# Nanobody mutations at the surface of a Nitrososphaera AsnC-family regulator

The surface covered by this nanobody (VHH) is built from β-strands and adjoining loops of an AsnC-family transcriptional regulator from Nitrososphaera. Aliphatic and aromatic side chains lie across it, interspersed with charged and polar groups. The target sequence may represent only one domain of the protein.

Target sequence: MIIVRKVIVLVNTSLGTDGHVAEELRKIEGVKEVYKVRGVYDILVKIEAPDPDKVKEIISSKLRKIDDIRSTITMVVTNDGISALA

Starting nanobody: QVQLVESGGGLVRTGGSLRLSCAASGSIPDILMYKWYRQAPGLQREWIATIFIAGAIVYASSVEGRFTGSRENEETVYLYLNNLEPEDTAVYYCEVLMMRTGQSYWGQGTQVTVSS

Backbone model:
Amino acid sequence: MIIVRKVIVLVNTSLGTDGHVAEELRKIEGVKEVYKVRGVYDILVKIEAPDPDKVKEIISSKLRKIDDIRSTITMVVTNDGISALA
Amino acid sequence: QVQLVESGGGLVRTGGSLRLSCAASGSIPDILMYKWYRQAPGLQREWIATIFIAGAIVYASSVEGRFTGSRENEETVYLYLNNLEPEDTAVYYCEVLMMRTGQSYWGQGTQVTVSS
């Protein structure tokens, strides 16, 4: 059985675009949950994929192609907890 | 400063359920997440769940499907422990991590004991 990889991505968006970006994020295969956030980030995304290479592909090839995303921080979920990935 | 208090622990029989709570007080304007850990005697502390203030929840594989986290508000989160087994016996701890500073605070823990 392939162990499912889970990541949390915190996203900042261009002013006024968080609703549109959230809808675009929900269309991406592997994006399971999308939350609007108050504070220093605008959106929190939960991604699940079969392996780490697929997770990286989702982030680099799909998520980051959304024009109004200004920055992201990715946190990887492991058996030992959650940690940031550069 | 932030103070955390865990509660809801106790003695239950195998197959039973408990609700743990973690209550934060003090200056808590920018919480990012709450984390649940447990530590059984002689073992290393084990991460079991993280509850983000935004609402997302992630679990360690060892408890997924049996334990459920929830957030009541920014100051209180819960951990529902279902289908408990003796191996779940441990002190359960809550940690809170602040968004802007990255500083964390820990509670003193609440004991969960599961009898056969």

Nothing here has been tested experimentally: all structures and all changes in binding are computed predictions. Residues are numbered sequentially along each chain, without an antibody numbering scheme.

In the starting model, binder Phe52 in CDR2 rests against target Ile8, Leu44, Met75 and Ile82. From the binder framework, Trp47 lies along target Val77 and Asn79 to Gly81, Ser61 hydrogen-bonds to target Asn79, and Glu64 forms a salt bridge with target Lys6. All mutations are in the binder. Each mutant is made from, and compared with, the best design so far, called the reference.

## CDR2 and the strands around target Tyr35

Mutating Ala54 to Phe makes predicted binding much weaker. The alanine methyl group lies against target Tyr35 and Leu44, whereas the mutant cannot be placed reliably on the target. A phenyl ring suits such neighbours chemically, so the likely difficulty is its size. The starting design remains the reference.

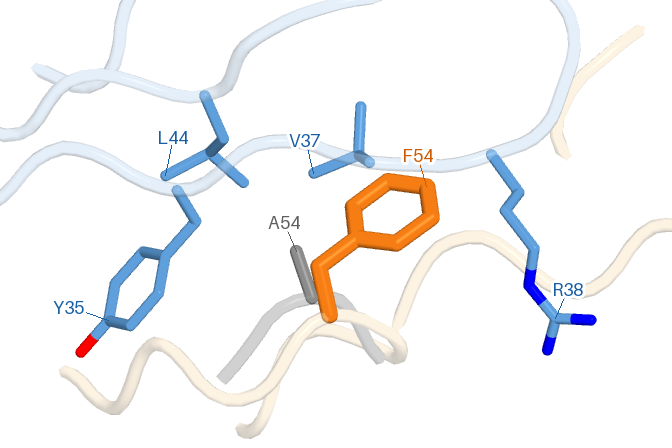
Ala54 to Phe near target Tyr35, Val37 and Leu44, with the old side chain in gray, the new one in orange and target residues in blue. These views use one predicted model apiece and draw its polar contacts as dashes; the text counts only contacts that most of the models share.

The next mutant combines Leu32 to Trp, Phe52 to Ile, Ile57 to Val and Val58 to Phe, and ranks far worse. In the reference, Leu32 in CDR1 meets target Leu10, Val58 meets target Val77, and the backbone of Ile57 hydrogen-bonds to target Lys46. No dependable binding mode emerges for the mutant. Every replacement is hydrophobic, which suggests that shape matters too, although no single mutation can be blamed.

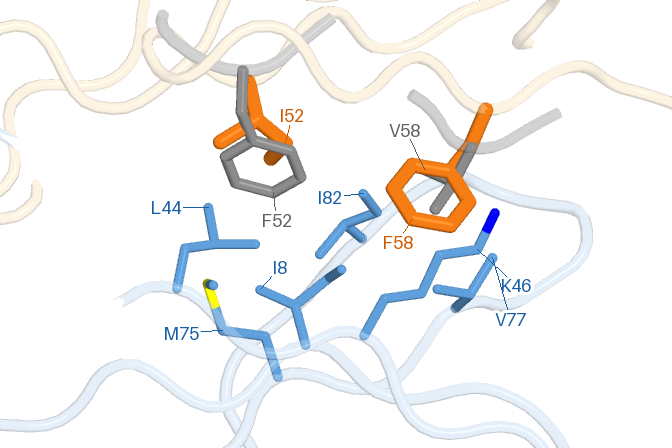
Val58 to Phe and Phe52 to Ile, with target Ile8, Leu44, Val77 and Ile82.

With Gly55 to Ser and Ala56 to Gly, predicted binding falls sharply. Gly55 only grazes target Tyr35, while Ala56 sits against it, and the mutant's position is unresolved. Removing the methyl group at 56 may cost a useful contact, and a side chain at 55 may restrict a backbone shape that glycine allows.

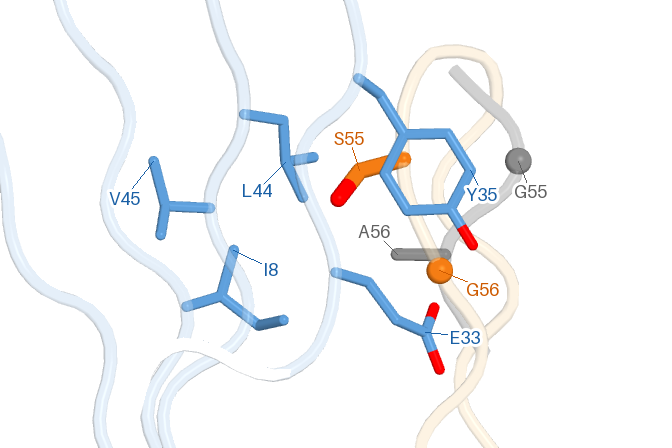
Ala56 to Gly and Gly55 to Ser, overlaid on the reference pose near target Glu33, Tyr35 and Leu44.

Ala56 to Pro together with Gly102 to Arg ranks worse. Gly102 in CDR3 has no persistent target contact to lose, but Ala56 has target Tyr35. Proline removes a backbone NH and constrains the chain, which could disturb CDR2. The modelled complex is too uncertain to confirm this.

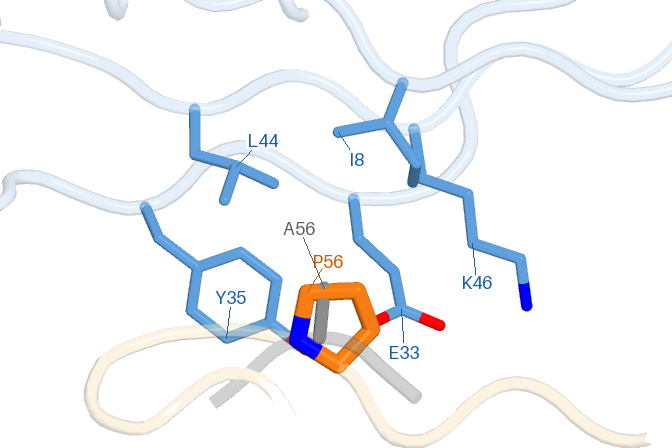
Ala56 to Pro beside target Ile8, Tyr35, Leu44 and Lys46.

## The hydrophobic patch and its edges

A mutant carrying Leu32 to Phe, Phe52 to Trp, Ala54 to Val and Arg100 to Leu has weaker predicted binding. The first three mutations enlarge residues that already touch the target's hydrophobic strands, and the fourth replaces a CDR3 contact with target Val40. Crowding at 52 or 54 is plausible, but there is no trustworthy structure in which to check it.

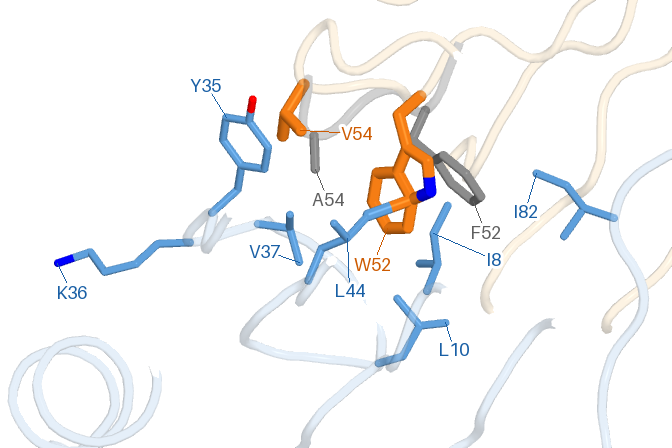
Phe52 to Trp and Ala54 to Val, with target Ile8, Tyr35, Leu44 and Ile82.

Lys35 to Phe, a lone mutation in CDR1, also ranks worse. The binder's lysine makes only marginal contact with target Ile82, and the mutant has no well-defined placement. So faint a contact does not explain the loss. A rigid ring might instead disturb neighbouring side chains within the nanobody.

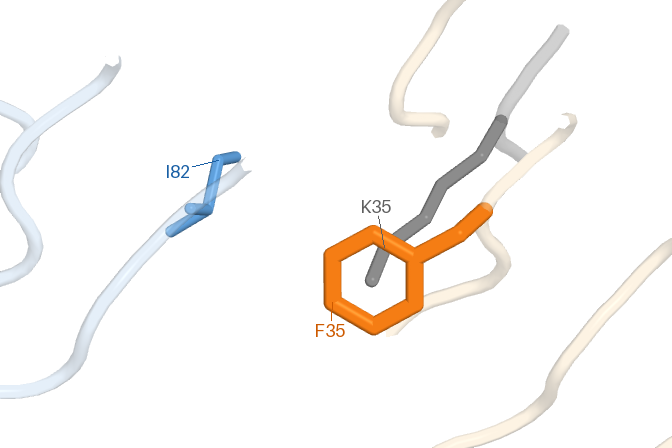
Binder Lys35 to Phe near target Ile82.

Pairing Ala56 to Pro with Arg100 to Leu weakens predicted binding. The original residues touch target Tyr35 and Val40, respectively, and the new contacts cannot be assigned. Proline at 56 has now ranked worse with two different partner mutations, which casts suspicion on it without isolating its effect.

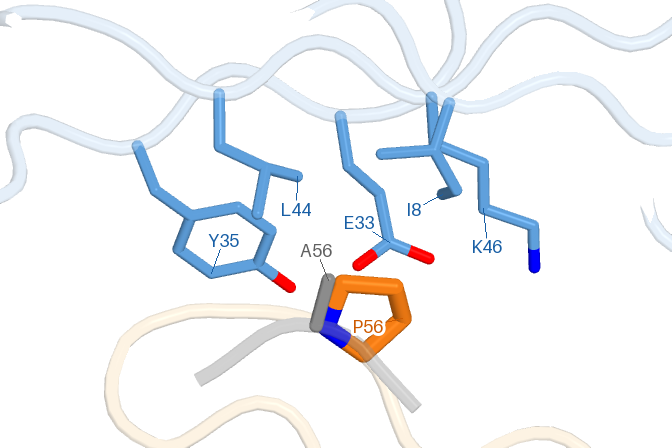
Ala56 to Pro, with target Glu33, Tyr35 and Leu44.

The combination of Leu32 to Pro, Val58 to Gln, Met99 to Leu and Arg100 to Lys ranks far below the reference. It alters contacts with target Leu10 and Val77, as well as CDR3's hold on the target loop, where Met99 lies against Val40 and Tyr41. The mutant finds no settled orientation. A constrained CDR1 backbone or a polar amide beside target Val77 could each contribute.

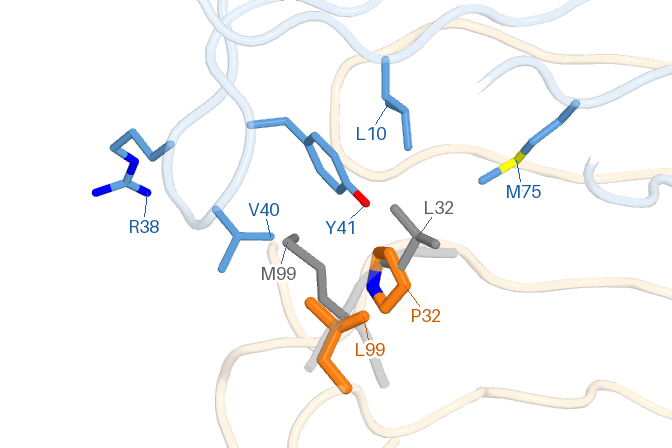
Met99 to Leu and Leu32 to Pro, overlaid on the reference pose near target Leu10, Val40 and Tyr41.

When Phe52 to Tyr, Ala54 to Arg, Ile57 to Tyr and Arg100 to Phe are introduced together, predicted binding is much weaker. Tyrosine would bring a hydroxyl into the nonpolar surroundings of Phe52, and arginine a long, charged chain to where a methyl group meets target Tyr35 and Leu44. Both explanations are inferences, since the bound geometry is undetermined.

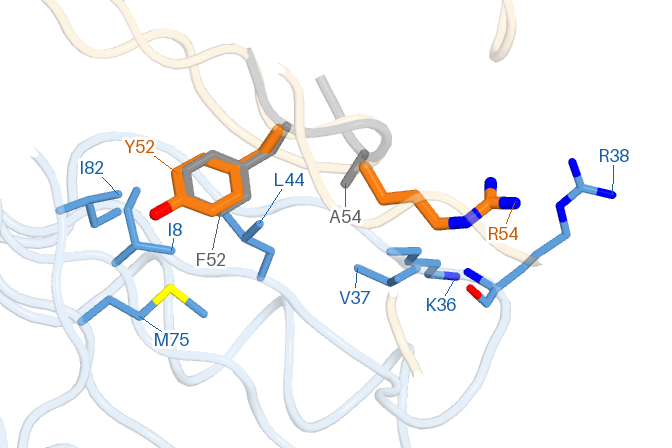
Phe52 to Tyr and Ala54 to Arg, overlaid on the reference pose near target Ile8, Val37, Arg38 and Leu44.

## CDR1 and its neighbours near target Leu10

Leu32 to Ile, Phe52 to Met, Gly55 to Asp and Val58 to Leu together rank far worse. The mutations at 32, 52 and 58 keep nonpolar side chains facing target Leu10, Ile8 and Val77 but change their shapes, while aspartate adds charge beside target Tyr35. No reliable complex results. Every mutant replacing Phe52 has ranked worse, although each has carried other mutations.

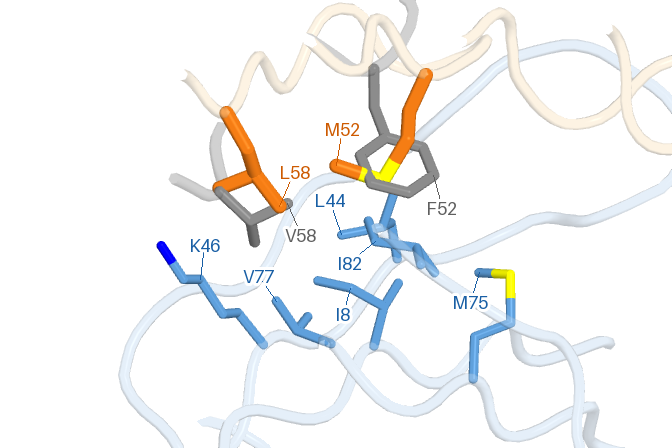
Phe52 to Met and Val58 to Leu, with target Ile8, Met75, Val77 and Ile82.

For Leu32 to Phe, Ala54 to Tyr, Gly55 to Met and Arg100 to Tyr, the result is a large drop in predicted binding. Two small residues next to target Tyr35 become bulky, and the mutant's placement is again doubtful. The tyrosine at 54 resembles the phenylalanine that was unfavorable alone, so the result says little about positions 32 and 100. The starting design is still the reference.

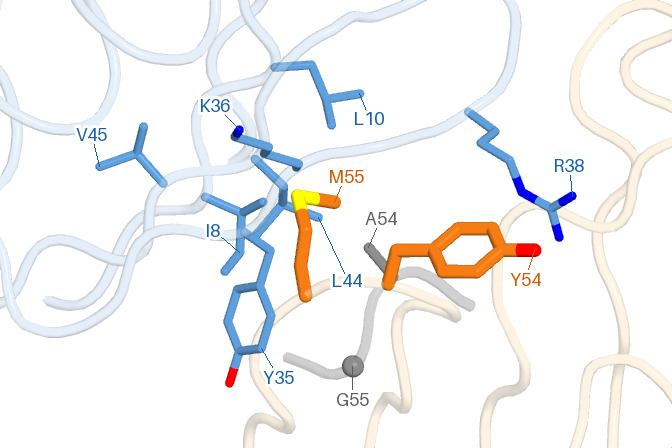
Ala54 to Tyr and Gly55 to Met, overlaid on the reference pose near target Tyr35, Arg38 and Leu44.

Combining Leu32 to Phe with Gly102 to Arg gives stronger predicted binding. Phe32 keeps the contact with target Leu10, and Arg102, like the glycine, has no lasting target contact. Elsewhere, binder Met99 loses touch with target Tyr41. The broader ring may cover Leu10 better, but the contacts do not clearly explain the gain. Both mutations have appeared in worse-ranking mutants, showing how a combination can mask a tolerated change. Both enter the new reference.

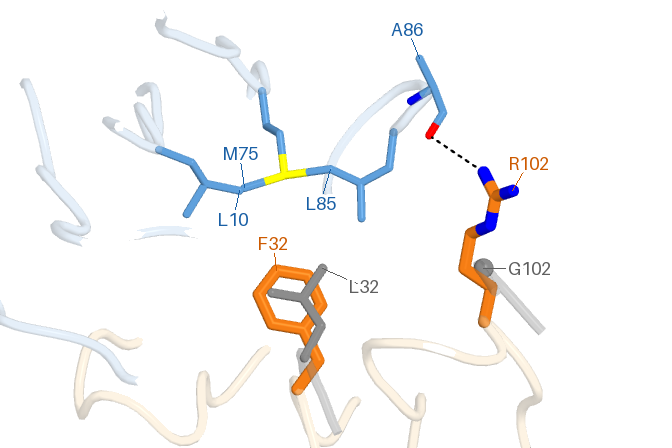
Leu32 to Phe and Gly102 to Arg, with target Leu10, Met75, Leu85 and Ala86.

## CDR3 and CDR2 along target Tyr35 to Tyr41

Met99 to Gln ranks better. Methionine simply rests against target Val40, whereas glutamine hydrogen-bonds to the backbone of target Arg38 and Val40. An amide of similar reach can satisfy exposed peptide groups in this loop, which probably accounts for the improvement. Here the effect belongs to a single mutation, and Gln99 is carried forward.

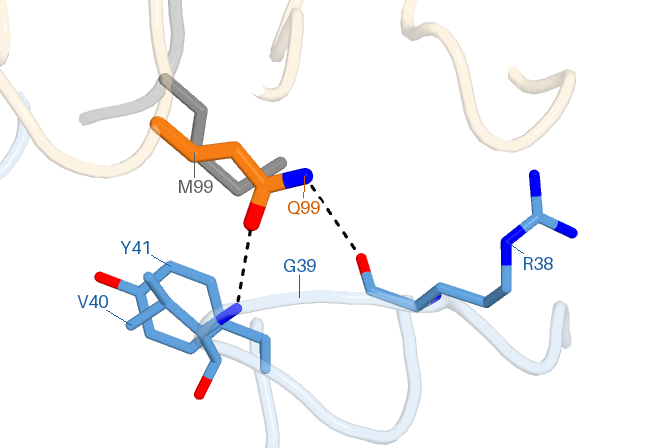
Met99 to Gln beside the target loop of Arg38, Gly39, Val40 and Tyr41.

With Tyr34 to Thr, Ala54 to Gly, Ala56 to Leu and Arg100 to Tyr, predicted binding is stronger. Where Ala56 touches only target Tyr35, Leu56 also reaches target Ile8, Leu44 and Lys46. Ala54 in the reference contacts target Tyr35, Val37 and Leu44, while Gly54 just brushes the first two. Tyr100 covers target Gly39 as well as Val40, and neither residue at 34 engages the target consistently.

Binder Phe32 also gains a contact with target Tyr41, and binder Ile53 with target Val37. Less bulk at 54 and more at 56 may let CDR2 settle more closely onto the strands, though the individual contributions cannot be separated. All four mutations join the reference.

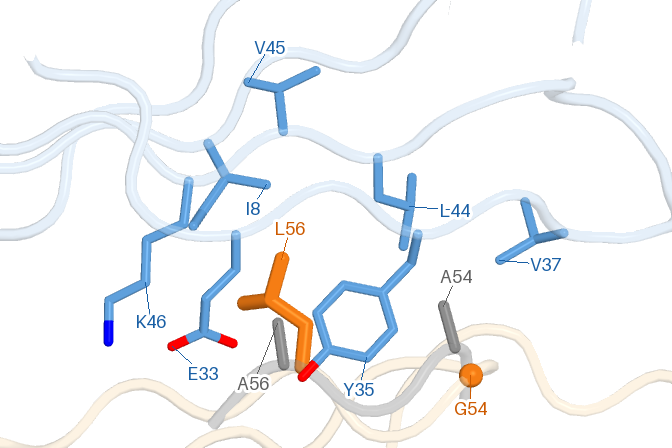
Ala56 to Leu and Ala54 to Gly, with target Ile8, Tyr35, Val37, Leu44 and Lys46.

## The loops and their flanking residues

Ile28 to Thr with Ile57 to Thr leaves predicted binding essentially unchanged. Position 28 stays clear of steady contact, and Thr57 preserves the hydrogen bond to target Lys46. That bond comes from the binder's backbone, which may explain why a different side chain is tolerated. Neither mutation is retained.

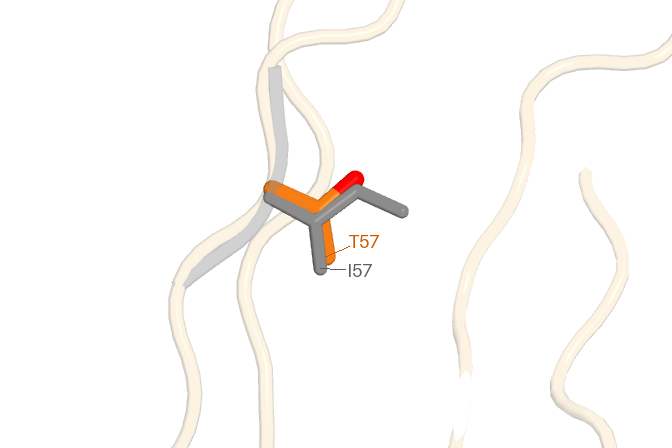
Ile57 to Thr, with no target residue near enough to be drawn.

The mutant with Gly54 to Asn, Gly55 to Ser, Leu56 to Ser and Gln99 to Arg ranks far worse. It adds side chains to both glycines beside target Tyr35, gives up leucine's broad nonpolar contact, and replaces the amide bonded to the backbone of target Val40. The model no longer places the binder with any certainty. Any of these changes could be responsible, and the reference stands.

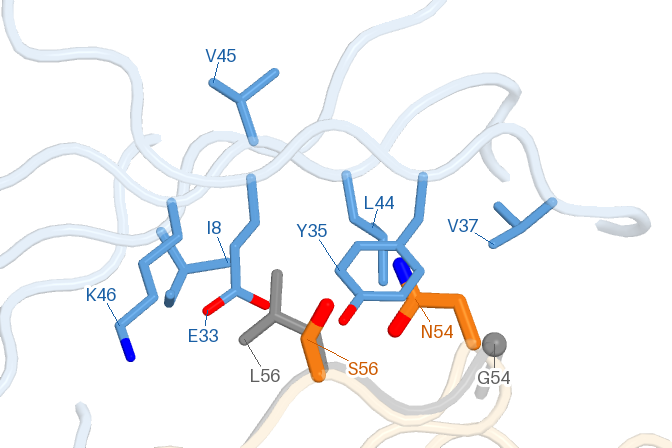
Leu56 to Ser and Gly54 to Asn, overlaid on the reference pose near target Ile8, Tyr35, Leu44 and Lys46.

Tyr59 to His and Leu97 to Tyr together rank about level with the reference. The slight contact of Tyr59 with target Val77 disappears, and position 97 has no sustained contact before or after. The backbone hydrogen bond from binder Ile57 to target Lys46 is also lost, suggesting that it is dispensable here or that its loss is offset. These mutations are not kept.

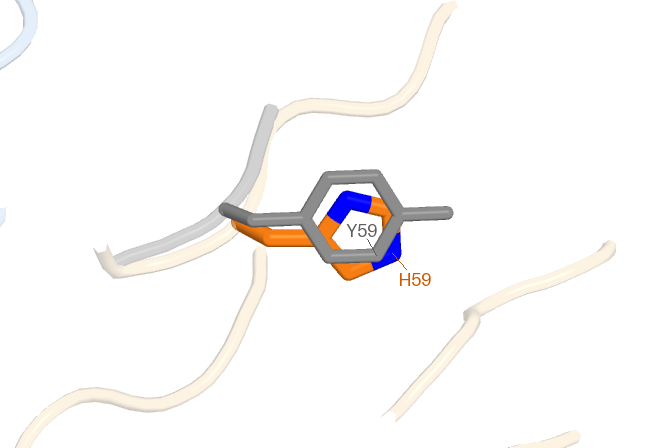
Tyr59 to His, with no target residue within drawing range.

## The interface as a whole

The best design carries Leu32 to Phe, Tyr34 to Thr, Ala54 to Gly, Ala56 to Leu, Met99 to Gln, Arg100 to Tyr and Gly102 to Arg. It ranks far better than the starting nanobody, and its interface is predicted with confidence.

Final nanobody: QVQLVESGGGLVRTGGSLRLSCAASGSIPDIFMTKWYRQAPGLQREWIATIFIGGLIVYASSVEGRFTGSRENEETVYLYLNNLEPEDTAVYYCEVLMQYTRQSYWGQGTQVTVSS

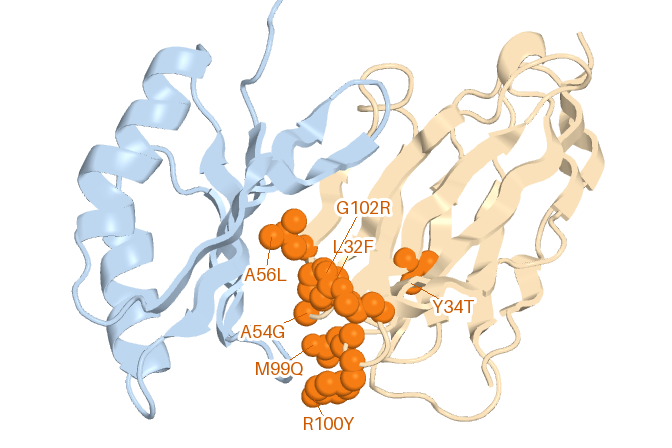
The final complex, with the target in pale blue, the binder in pale orange and side chains that differ from the start as orange spheres.

The predictions favor closely fitted hydrophobic side chains over the target's strands. Binder Phe52 covers target Ile8, Leu44 and Ile82, Leu56 spans target Ile8, Tyr35, Leu44 and Lys46, and Val58 meets target Ile8, Val77 and Ile82. Binder Trp47 and Thr50 complete the cover of target Ile82, flanked by polar links from binder Ser61 to target Asn79 and binder Glu64 to target Lys6. These last four positions are never varied, so their importance is inferred from the model alone.

Around the target's Val40 loop, the clearest preference is for glutamine at binder position 99, where it can hydrogen-bond to the backbone. Aromatic rings fit alongside it, with binder Phe32 against target Leu10 and Tyr41 and binder Tyr100 over target Gly39 and Val40, although both arrive with other mutations.

The predictions argue against bulk at binder position 54 and against phenylalanine at binder position 35, each seen in a single mutant. On the weaker evidence of combined mutants, they also favor keeping Phe52, Gly55 and Val58, and avoiding glycine, serine or proline at 56. Overall, the favored binder keeps the tip of CDR2 small, fills the neighbouring nonpolar surface, and offers an amide to the target's loop backbone.